Side-chain swaps in a minibinder against a DUF4399 domain-containing protein

The target was a DUF4399 domain-containing protein, or possibly one domain of it. Its binding site consisted mostly of loops, and the binder was an 83-residue minibinder with three helices.

Target sequence: MKTFMSRAALAGLMLGASMLASAADIPRTKAPEGASVFIVTPVNGDTVAKTFKVKFGVSDISLAPAGDQTPHTGHHHLLVDVDKLPAENMPIPADAQHIHFGKAQTETELTLAPGKHTLQLELGDKNHVPFDPPIVSEKITITVK

Starting binder: SRRERALRRLRRLLRGMFRLAREAVAANAAGDRERLERLKREAERVGDEAEAIMRGVDPSDDDANNIFELIEGALRFILYALV

Backbone model:
């Protein structure tokens, strides 16, 4: 059963934890030293079927579900045909081009139209915001048959 | 179905919450404290509505849980934009 934290408690927790220590803004979550994310498959230049598996990998950071407060954890966001990385000062978008994996999934099946597509991963923190600095994979280009 | 309607409503609330996040960033950058406070209250109402929808959804529904986690994350972000 999923436990929902009330917004009053949520607001109090977040404000009480940090606001009085810093007047500017809540600092973005620091990327663990050496943290990286990468696409295990497909690889750059691959030709794939219309529906294909994408496997995600991380190093020097652990995965946790979105909202989990465990330090040094994140979760995957898959960027499909996204030219510019999302803004670093707000949550990563969630739409057809920005796919959220909030249960710490490490793989998915993707269905795309025939032609060239780009894929890139970015880790989000507990609030879906990019780490500081962002933990992003290289962008790969694949061809969908 | 009842599930499909719940998911559509949750997706609508998510789009609204991301709009509020964008507006909160702009209000914070402009130093518009009054606007930012109104945005926070609006975001809290959106979160309340999403939570109410979730009470009628199967707790193991991965799609609904995914959308709700995004809504809650955006809400936490908005509440911190003033800082």
């Amino acid at each position: 059963m999923k436990t929902f934290m009330s917004r009053a408690a949520l607001a109090g927790l977040m404000l009480g934890a940090s606001m009085l220590a810093s007047a500017a803004d809540i600092p973005r979550t620091k990327a663990p030293e050496g943290a990286s994310v990468f696409i295990v498959t497909p690889v750059n230049g691959d030709t794939v079927a219309k529906t294909f598996k994408v496997k995600f990998g991380v190093s020097d950071i652990s995965l946790a579900p979105a909202g989990d407060q465990t330090p040094h954890t994140g979760h995957h966001h898959l960027l499909v045909d996204v030219d510019k990385l999302p803004a670093e000062n707000m949550p990563i978008p969630a739409d057809a081009q920005h796919i959220h994996f909030g249960k710490a999934q490490t793989e998915t099946e993707l269905t795309l139209a025939p032609g060239k597509h780009t894929l890139q991963l970015e880790l989000g923190d507990k609030n879906h915001v990019p780490f500081d600095p962002p933990i992003v994979s290289e962008k790969i280009t694949i061809t969908v048959k | 179905s009842r599930r499909e309607r719940a998911l559509r409503r949750l997706r609508r609330l998510l789009r609204g919450m991301f709009r509020l996040a964008r507006e909160a960033v702009a209000a914070n950058a402009a130093g518009d404290r009054e606007r930012l406070e109104r945005l926070k209250r609006e975001a809290e109402r959106v979160g309340d509505e999403a939570e109410a929808i979730m009470r009628g959804v199967d707790p193991s529904d991965d799609d609904a849980n995914n959308i709700f986690e995004l809504i809650e994350g955006a809400l936490r972000f908005i509440l911190y934009a003033l800082v």

At the start, the binder's first and third helices met the target's N89 to A94 loop. The third also reached target H100, on a strand, along with K103 and the K126 to V129 loop. Every structure and binding verdict here came from computation, with no experiment behind it. Each mutant was built on the template, meaning the best design up to that point, and compared with it. All swaps were in the binder.

G73Q+Y80W was predicted to destabilize the complex severely. Both positions lay on the third helix, where G73 had grazed target N127 and H128, and Y80 had grazed target I26. The mutant could not be placed reliably on the target. Either larger side chain might have crowded the interface, but their effects could not be separated.

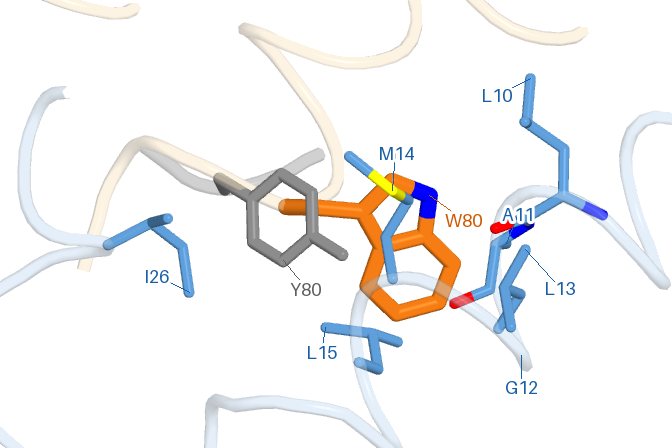
Y80W near target I26, L10 and M14, with the mutant laid onto the template's pose, the old side chain in gray, the new one in orange and target residues in blue. Only one of the repeated predictions is pictured each time, with dashes for its possible hydrogen bonds; a bond that most other predictions lack is treated as absent in the text.

L70W scored far above the template and replaced it. On the third helix, leucine had rested against target A94, H100 and H128. Tryptophan kept those partners, reached target P91 and P93, and hydrogen bonded to the backbone of target I92. The indole probably suited this spot because it offered the prolines a broad, flat face while carrying an NH for a backbone carbonyl. Elsewhere, binder L14 gained packing on target A94 and binder N66 bonded to the backbone of target H100, while binder F18 let go of target P91 and I92.

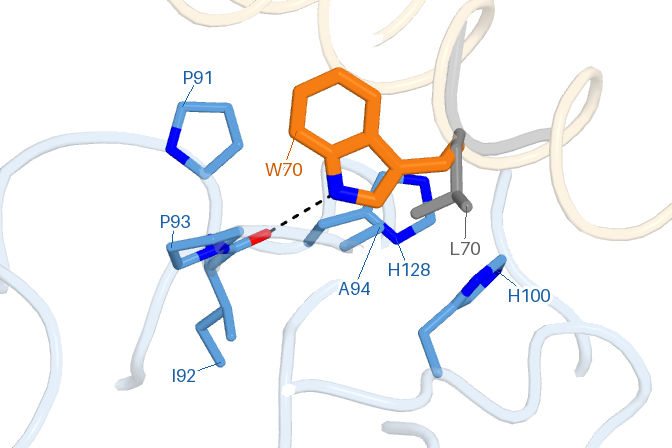
L70W among target P91, I92, P93, A94, H100 and H128.

L14R+N28V, both on the first helix, brought a predicted gain and became the template. Arginine preserved leucine's packing on target A94 and added a hydrogen bond to its backbone. N28 had skimmed target A23 and I26, whereas V28 held no consistent contact. Binder E69 also picked up a salt bridge with target K103, and binder F77 lost touch with target N89. The new polar contacts were a plausible cause, though neither swap was tested alone.

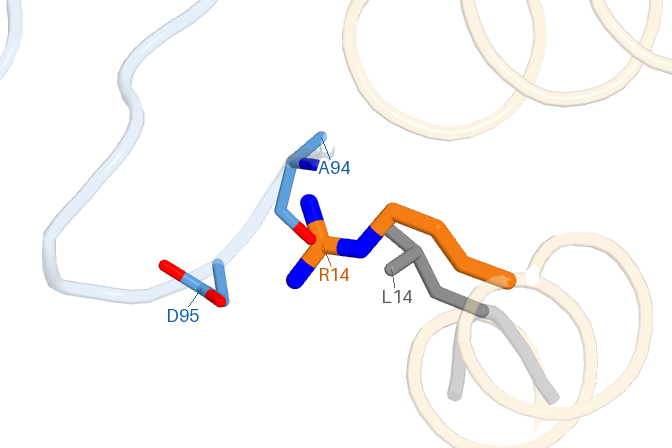
L14R beside target A94 and D95.

E51D+A74R produced a large predicted loss. E51, on the second helix, had no lasting target contact, while A74, on the third, lay at the edge of target P91 and H128. No dependable pose emerged for the mutant. A long, charged arginine in a space suited to alanine seemed the likelier problem, but the pairing left that unproven.

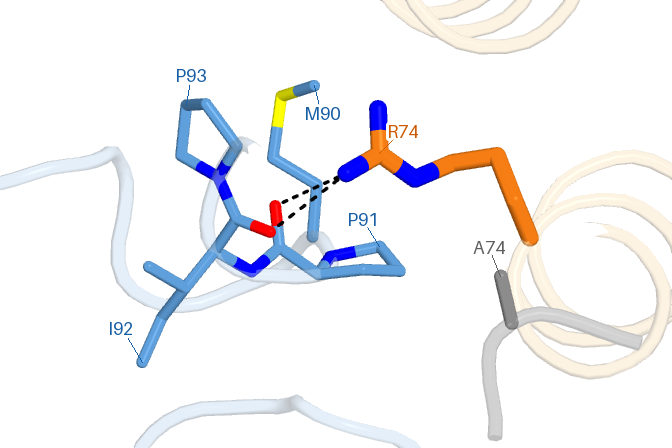
A74R next to target M90, P91, I92 and P93.

Y80E scored about level with the template and was not kept. Neither tyrosine nor glutamate engaged the target consistently from this spot late in the third helix, which fitted the flat result. Binder E69 lost its packing against target K103 at no evident cost.

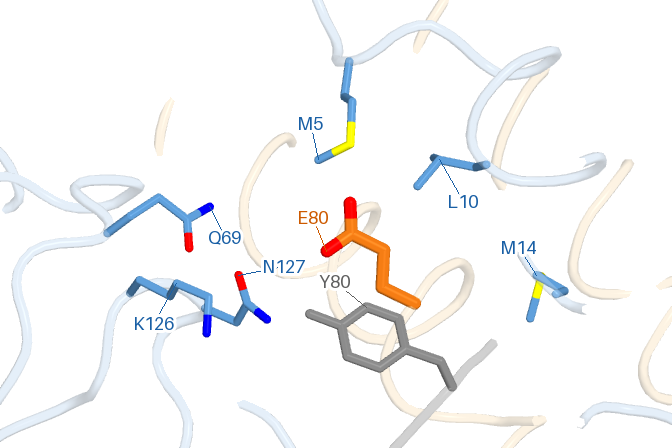
Y80E with target residues including L10, M14, K126 and N127.

With W70G+A81L, the design fell far below the template and had no trustworthy pose. Glycine removed the ring that had lain against target P93, A94, H100 and H128 and bonded to the I92 backbone, and it also tends to weaken helices. That probably mattered most, although replacing A81, a residue of the terminal loop that only brushed target N127, might have contributed.

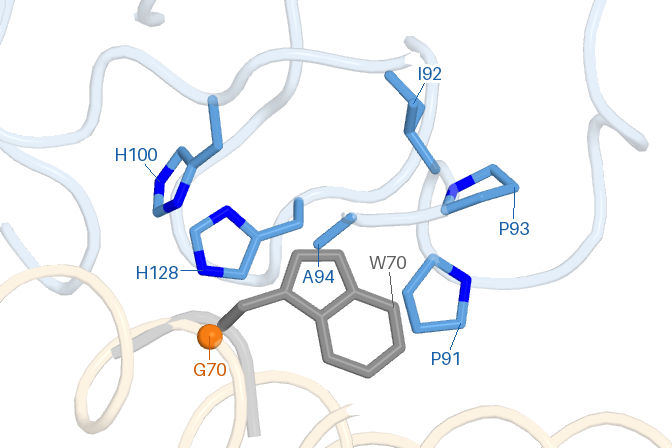
W70G facing target P91 to A94, H100 and H128.

G73Y on its own was predicted to destabilize the complex greatly. Glycine had sat just within reach of target N127 and H128, and with tyrosine there the binder had no reliable placement. The likely explanation was that the third helix passed too close to this loop to admit a ring. A residue with hardly any contact can still matter because of the room it leaves.

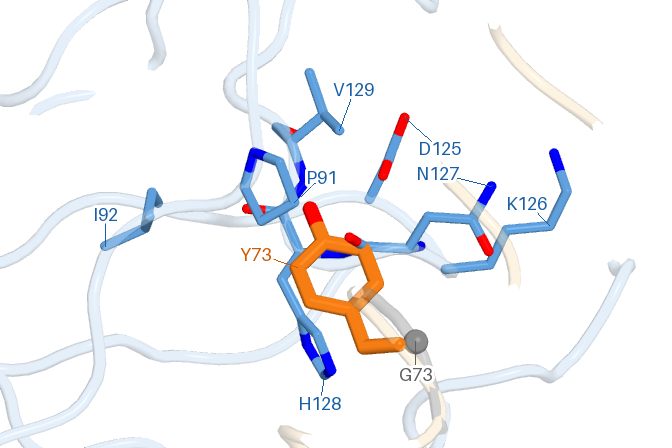
G73Y, with the mutant laid onto the template's pose, near target P91, I92 and D125 to V129.

F77K also came out as a large predicted loss. From the third helix, phenylalanine had covered target M90, P91 and V129. Lysine still reached P91 and V129 but missed M90, and binder E69 lost its hold on target K103. New packing of binder A21 and A74 on target P91 did not compensate. A flexible, charged chain was presumably a poor substitute for an aromatic ring on this nonpolar patch.

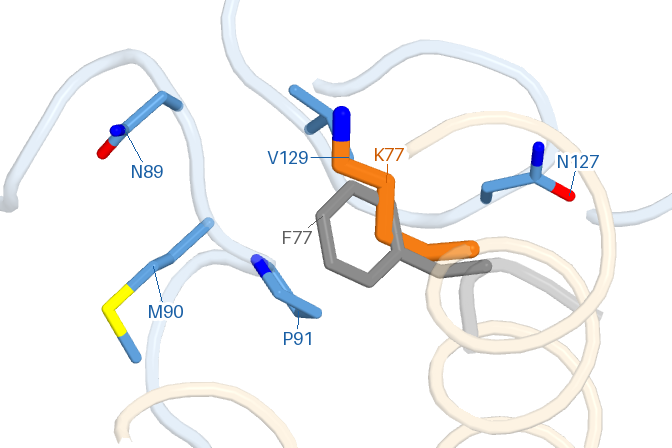
F77K against target N89, M90, P91, N127 and V129.

V25L+G73S scored far below the template, even though both new residues made fuller contact than the old ones. L25, on the first helix, settled against target N89 and M90, while S73 pressed on target N127 and H128 and hydrogen bonded to the latter. The pose shifted, however, and binder E69 traded its salt bridge with target K103 and its backbone hydrogen bond with target H128 for other bonds to H100 and H128. Added bulk at either position may have pushed the binder out of a better seat.

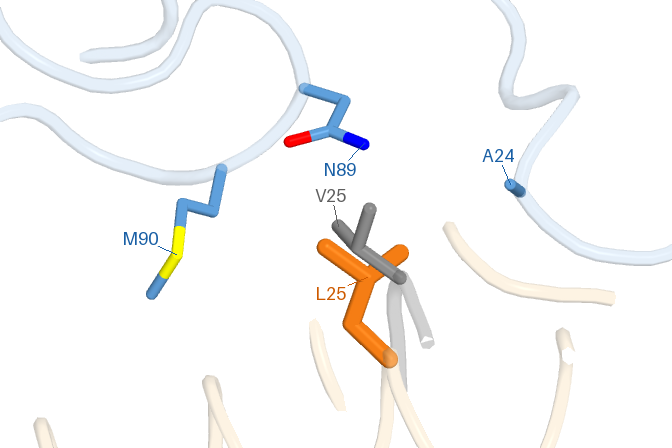
V25L near target A24, N89 and M90.

F68A left predicted stability essentially unchanged, so the template stayed. Although it lay on the third helix, position 68 had no regular target partner as either phenylalanine or alanine. Binder E69 again parted from target K103, suggesting that this salt bridge was dispensable and did not alone explain the earlier losses.

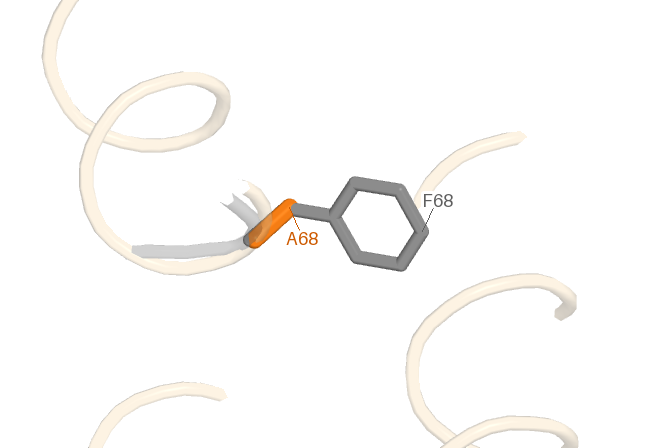
F68A, with the old binder laid onto the new pose and no target residue close enough to draw.

E44Y was predicted to destabilize the complex. Glutamate on the second helix had made no persistent target contact, whereas tyrosine leaned on target L10, outside the main site. No other contact was lost, so the contacts did not explain the decline.

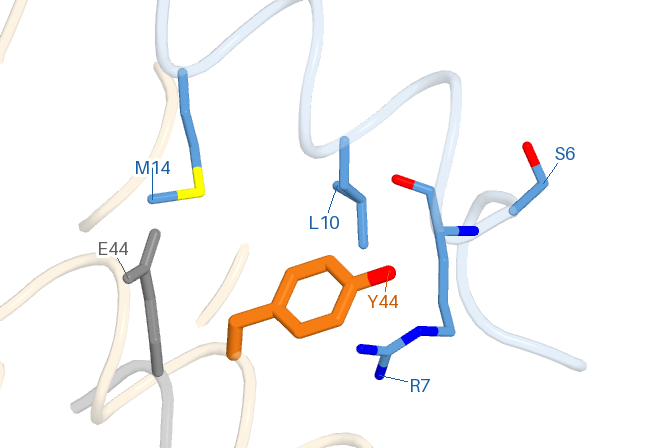
E44Y alongside target S6, R7, L10 and M14.

R14I+A81G gave neither a predicted gain nor a loss and was set aside. Isoleucine retained the packing on target A94 without arginine's hydrogen bond, and position 81 exchanged a glancing contact with target N127 for equally faint ones with I26 and P27. Unless the swaps offset each other, the hydrogen bond from R14 was worth little.

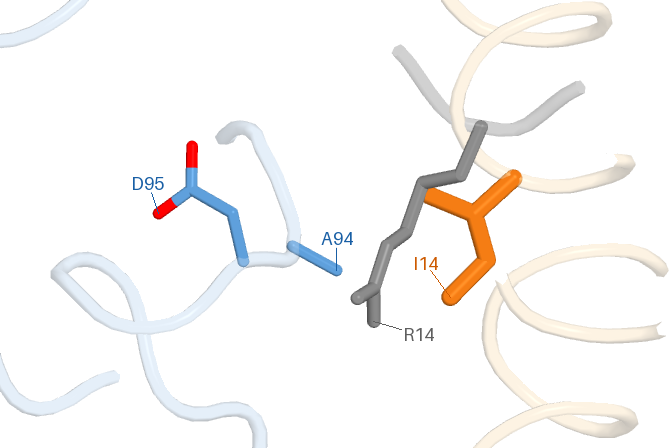
R14I beside target A94 and D95.

Y80E+L82R was predicted to stabilize the complex and was carried forward as the template. This time the previously unengaged position 80 formed a salt bridge with target K126 and a hydrogen bond to target N127. In the terminal loop, L82 had only grazed target I26, while R82 made a backbone-to-backbone hydrogen bond with target D25. Binder V28 now met target D25 and I26, and binder F77 regained target N89. Since Y80E alone had been neutral on the same template, L82R appeared necessary for the gain, perhaps by settling the loop so that the glutamate could reach its partners.

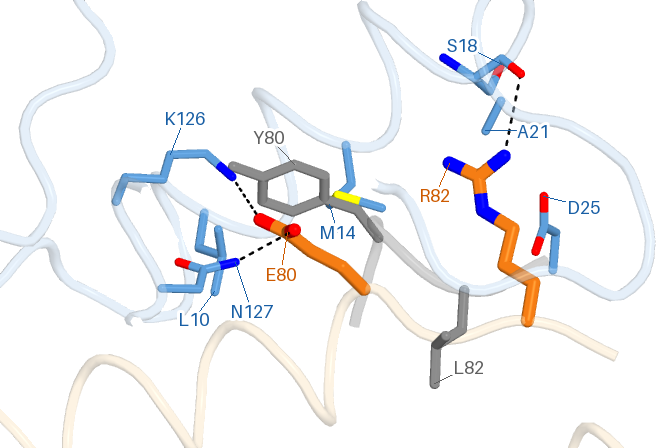
Y80E+L82R with target residues including D25, K126 and N127.

E51M+R82N scored on a par with the template, which was retained. Position 51 still had no firm target contact, and binder V28 slipped off target D25. Asparagine kept the main-chain hydrogen bond with D25, consistent with an interaction that did not require arginine's charge or length.

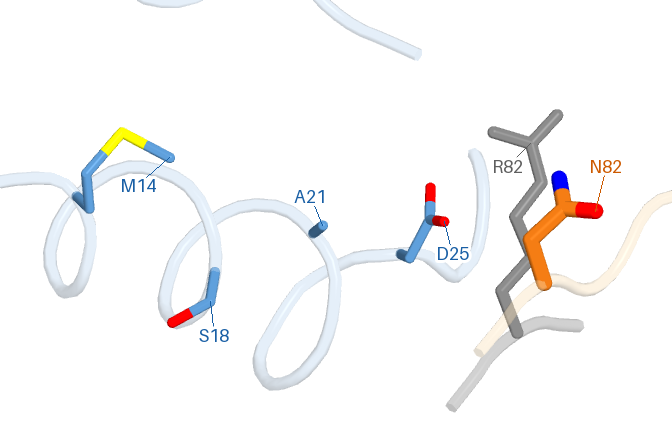
R82N near target M14, S18, A21 and D25.

For R76K+F77L, the result was a predicted loss. On the third helix, R76 had hydrogen bonded to target N127 and the backbone of target K126, but lysine, lacking the branched guanidinium group, scarcely reached N127. Leucine kept target I26, P91 and V129 and added P27, yet gave up N89 and M90. Binder E80 also lost its salt bridge, and binder W70 and V28 lost some packing. Either swap could have been responsible, conservative as both looked.

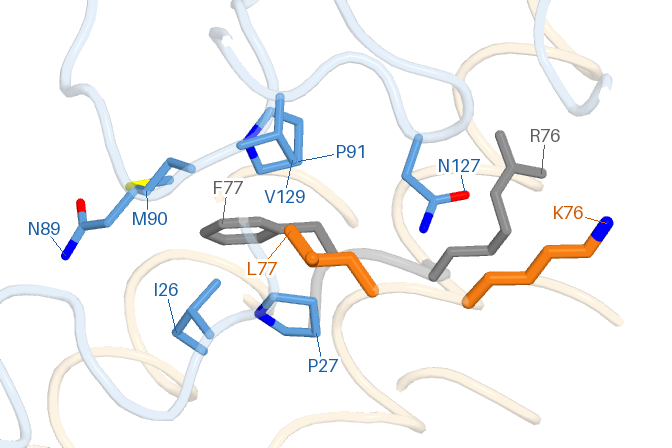
R76K+F77L among target I26, P27, N89, M90, P91, N127 and V129.

E69D+R82K made no appreciable difference to predicted stability and was not adopted. On the third helix, the shorter aspartate gave up packing on target K103 but maintained the salt bridge, along with the backbone hydrogen bond to target H128. K82 preserved the main-chain bond to target D25, while binder V25 drifted from target I26. The surviving polar contacts probably accounted for the tolerance.

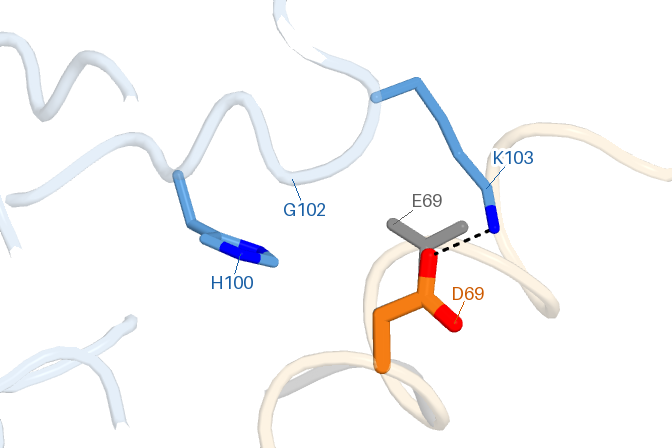
E69D next to target H100, G102 and K103.

The best design overall carried L14R+N28V+L70W+Y80E+L82R. It scored far above the starting binder, and its interface was predicted with confidence.

Final binder: SRRERALRRLRRLRRGMFRLAREAVAAVAAGDRERLERLKREAERVGDEAEAIMRGVDPSDDDANNIFEWIEGALRFILEARV

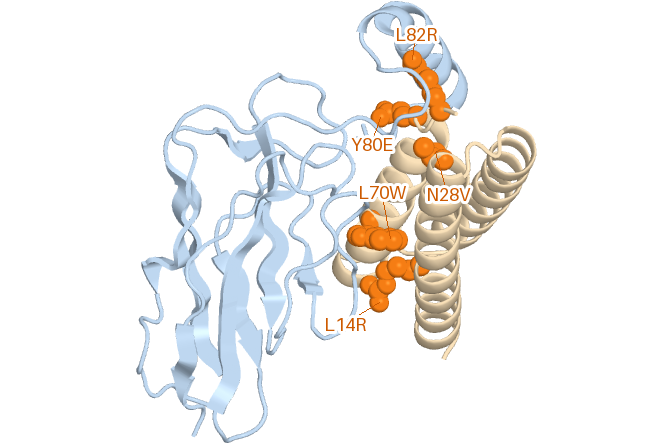
The whole final complex, with the target in pale blue, the binder in pale orange and side chains that differ from the start as orange spheres.

The predictions favored a binder anchored by aromatic residues on its third helix. Tryptophan at 70 spanned the target's P91 to A94 stretch, H100 and H128 while bonding to the I92 backbone, and phenylalanine at 77 covered the nonpolar patch of target M90, P91 and V129. Between them, the favored designs kept glycine at 73 and alanine at 74, although only G73Y tested that tight spacing in isolation.

Around this core, the preferred arrangement had binder R76 and E80 facing target K126 and N127, with E80 favored in company with L82R. Arginine, asparagine and lysine at 82 all supported the backbone bond to target D25. Either acid served at 69, and either arginine or isoleucine at 14, while binder N66 bonded to target H100 but was never varied. The changes to avoid, according to the predictions, were bulk at 73 or 74, removal of the rings at 70 or 77, tyrosine at 44, and extra contacts that came at the price of shifting the pose.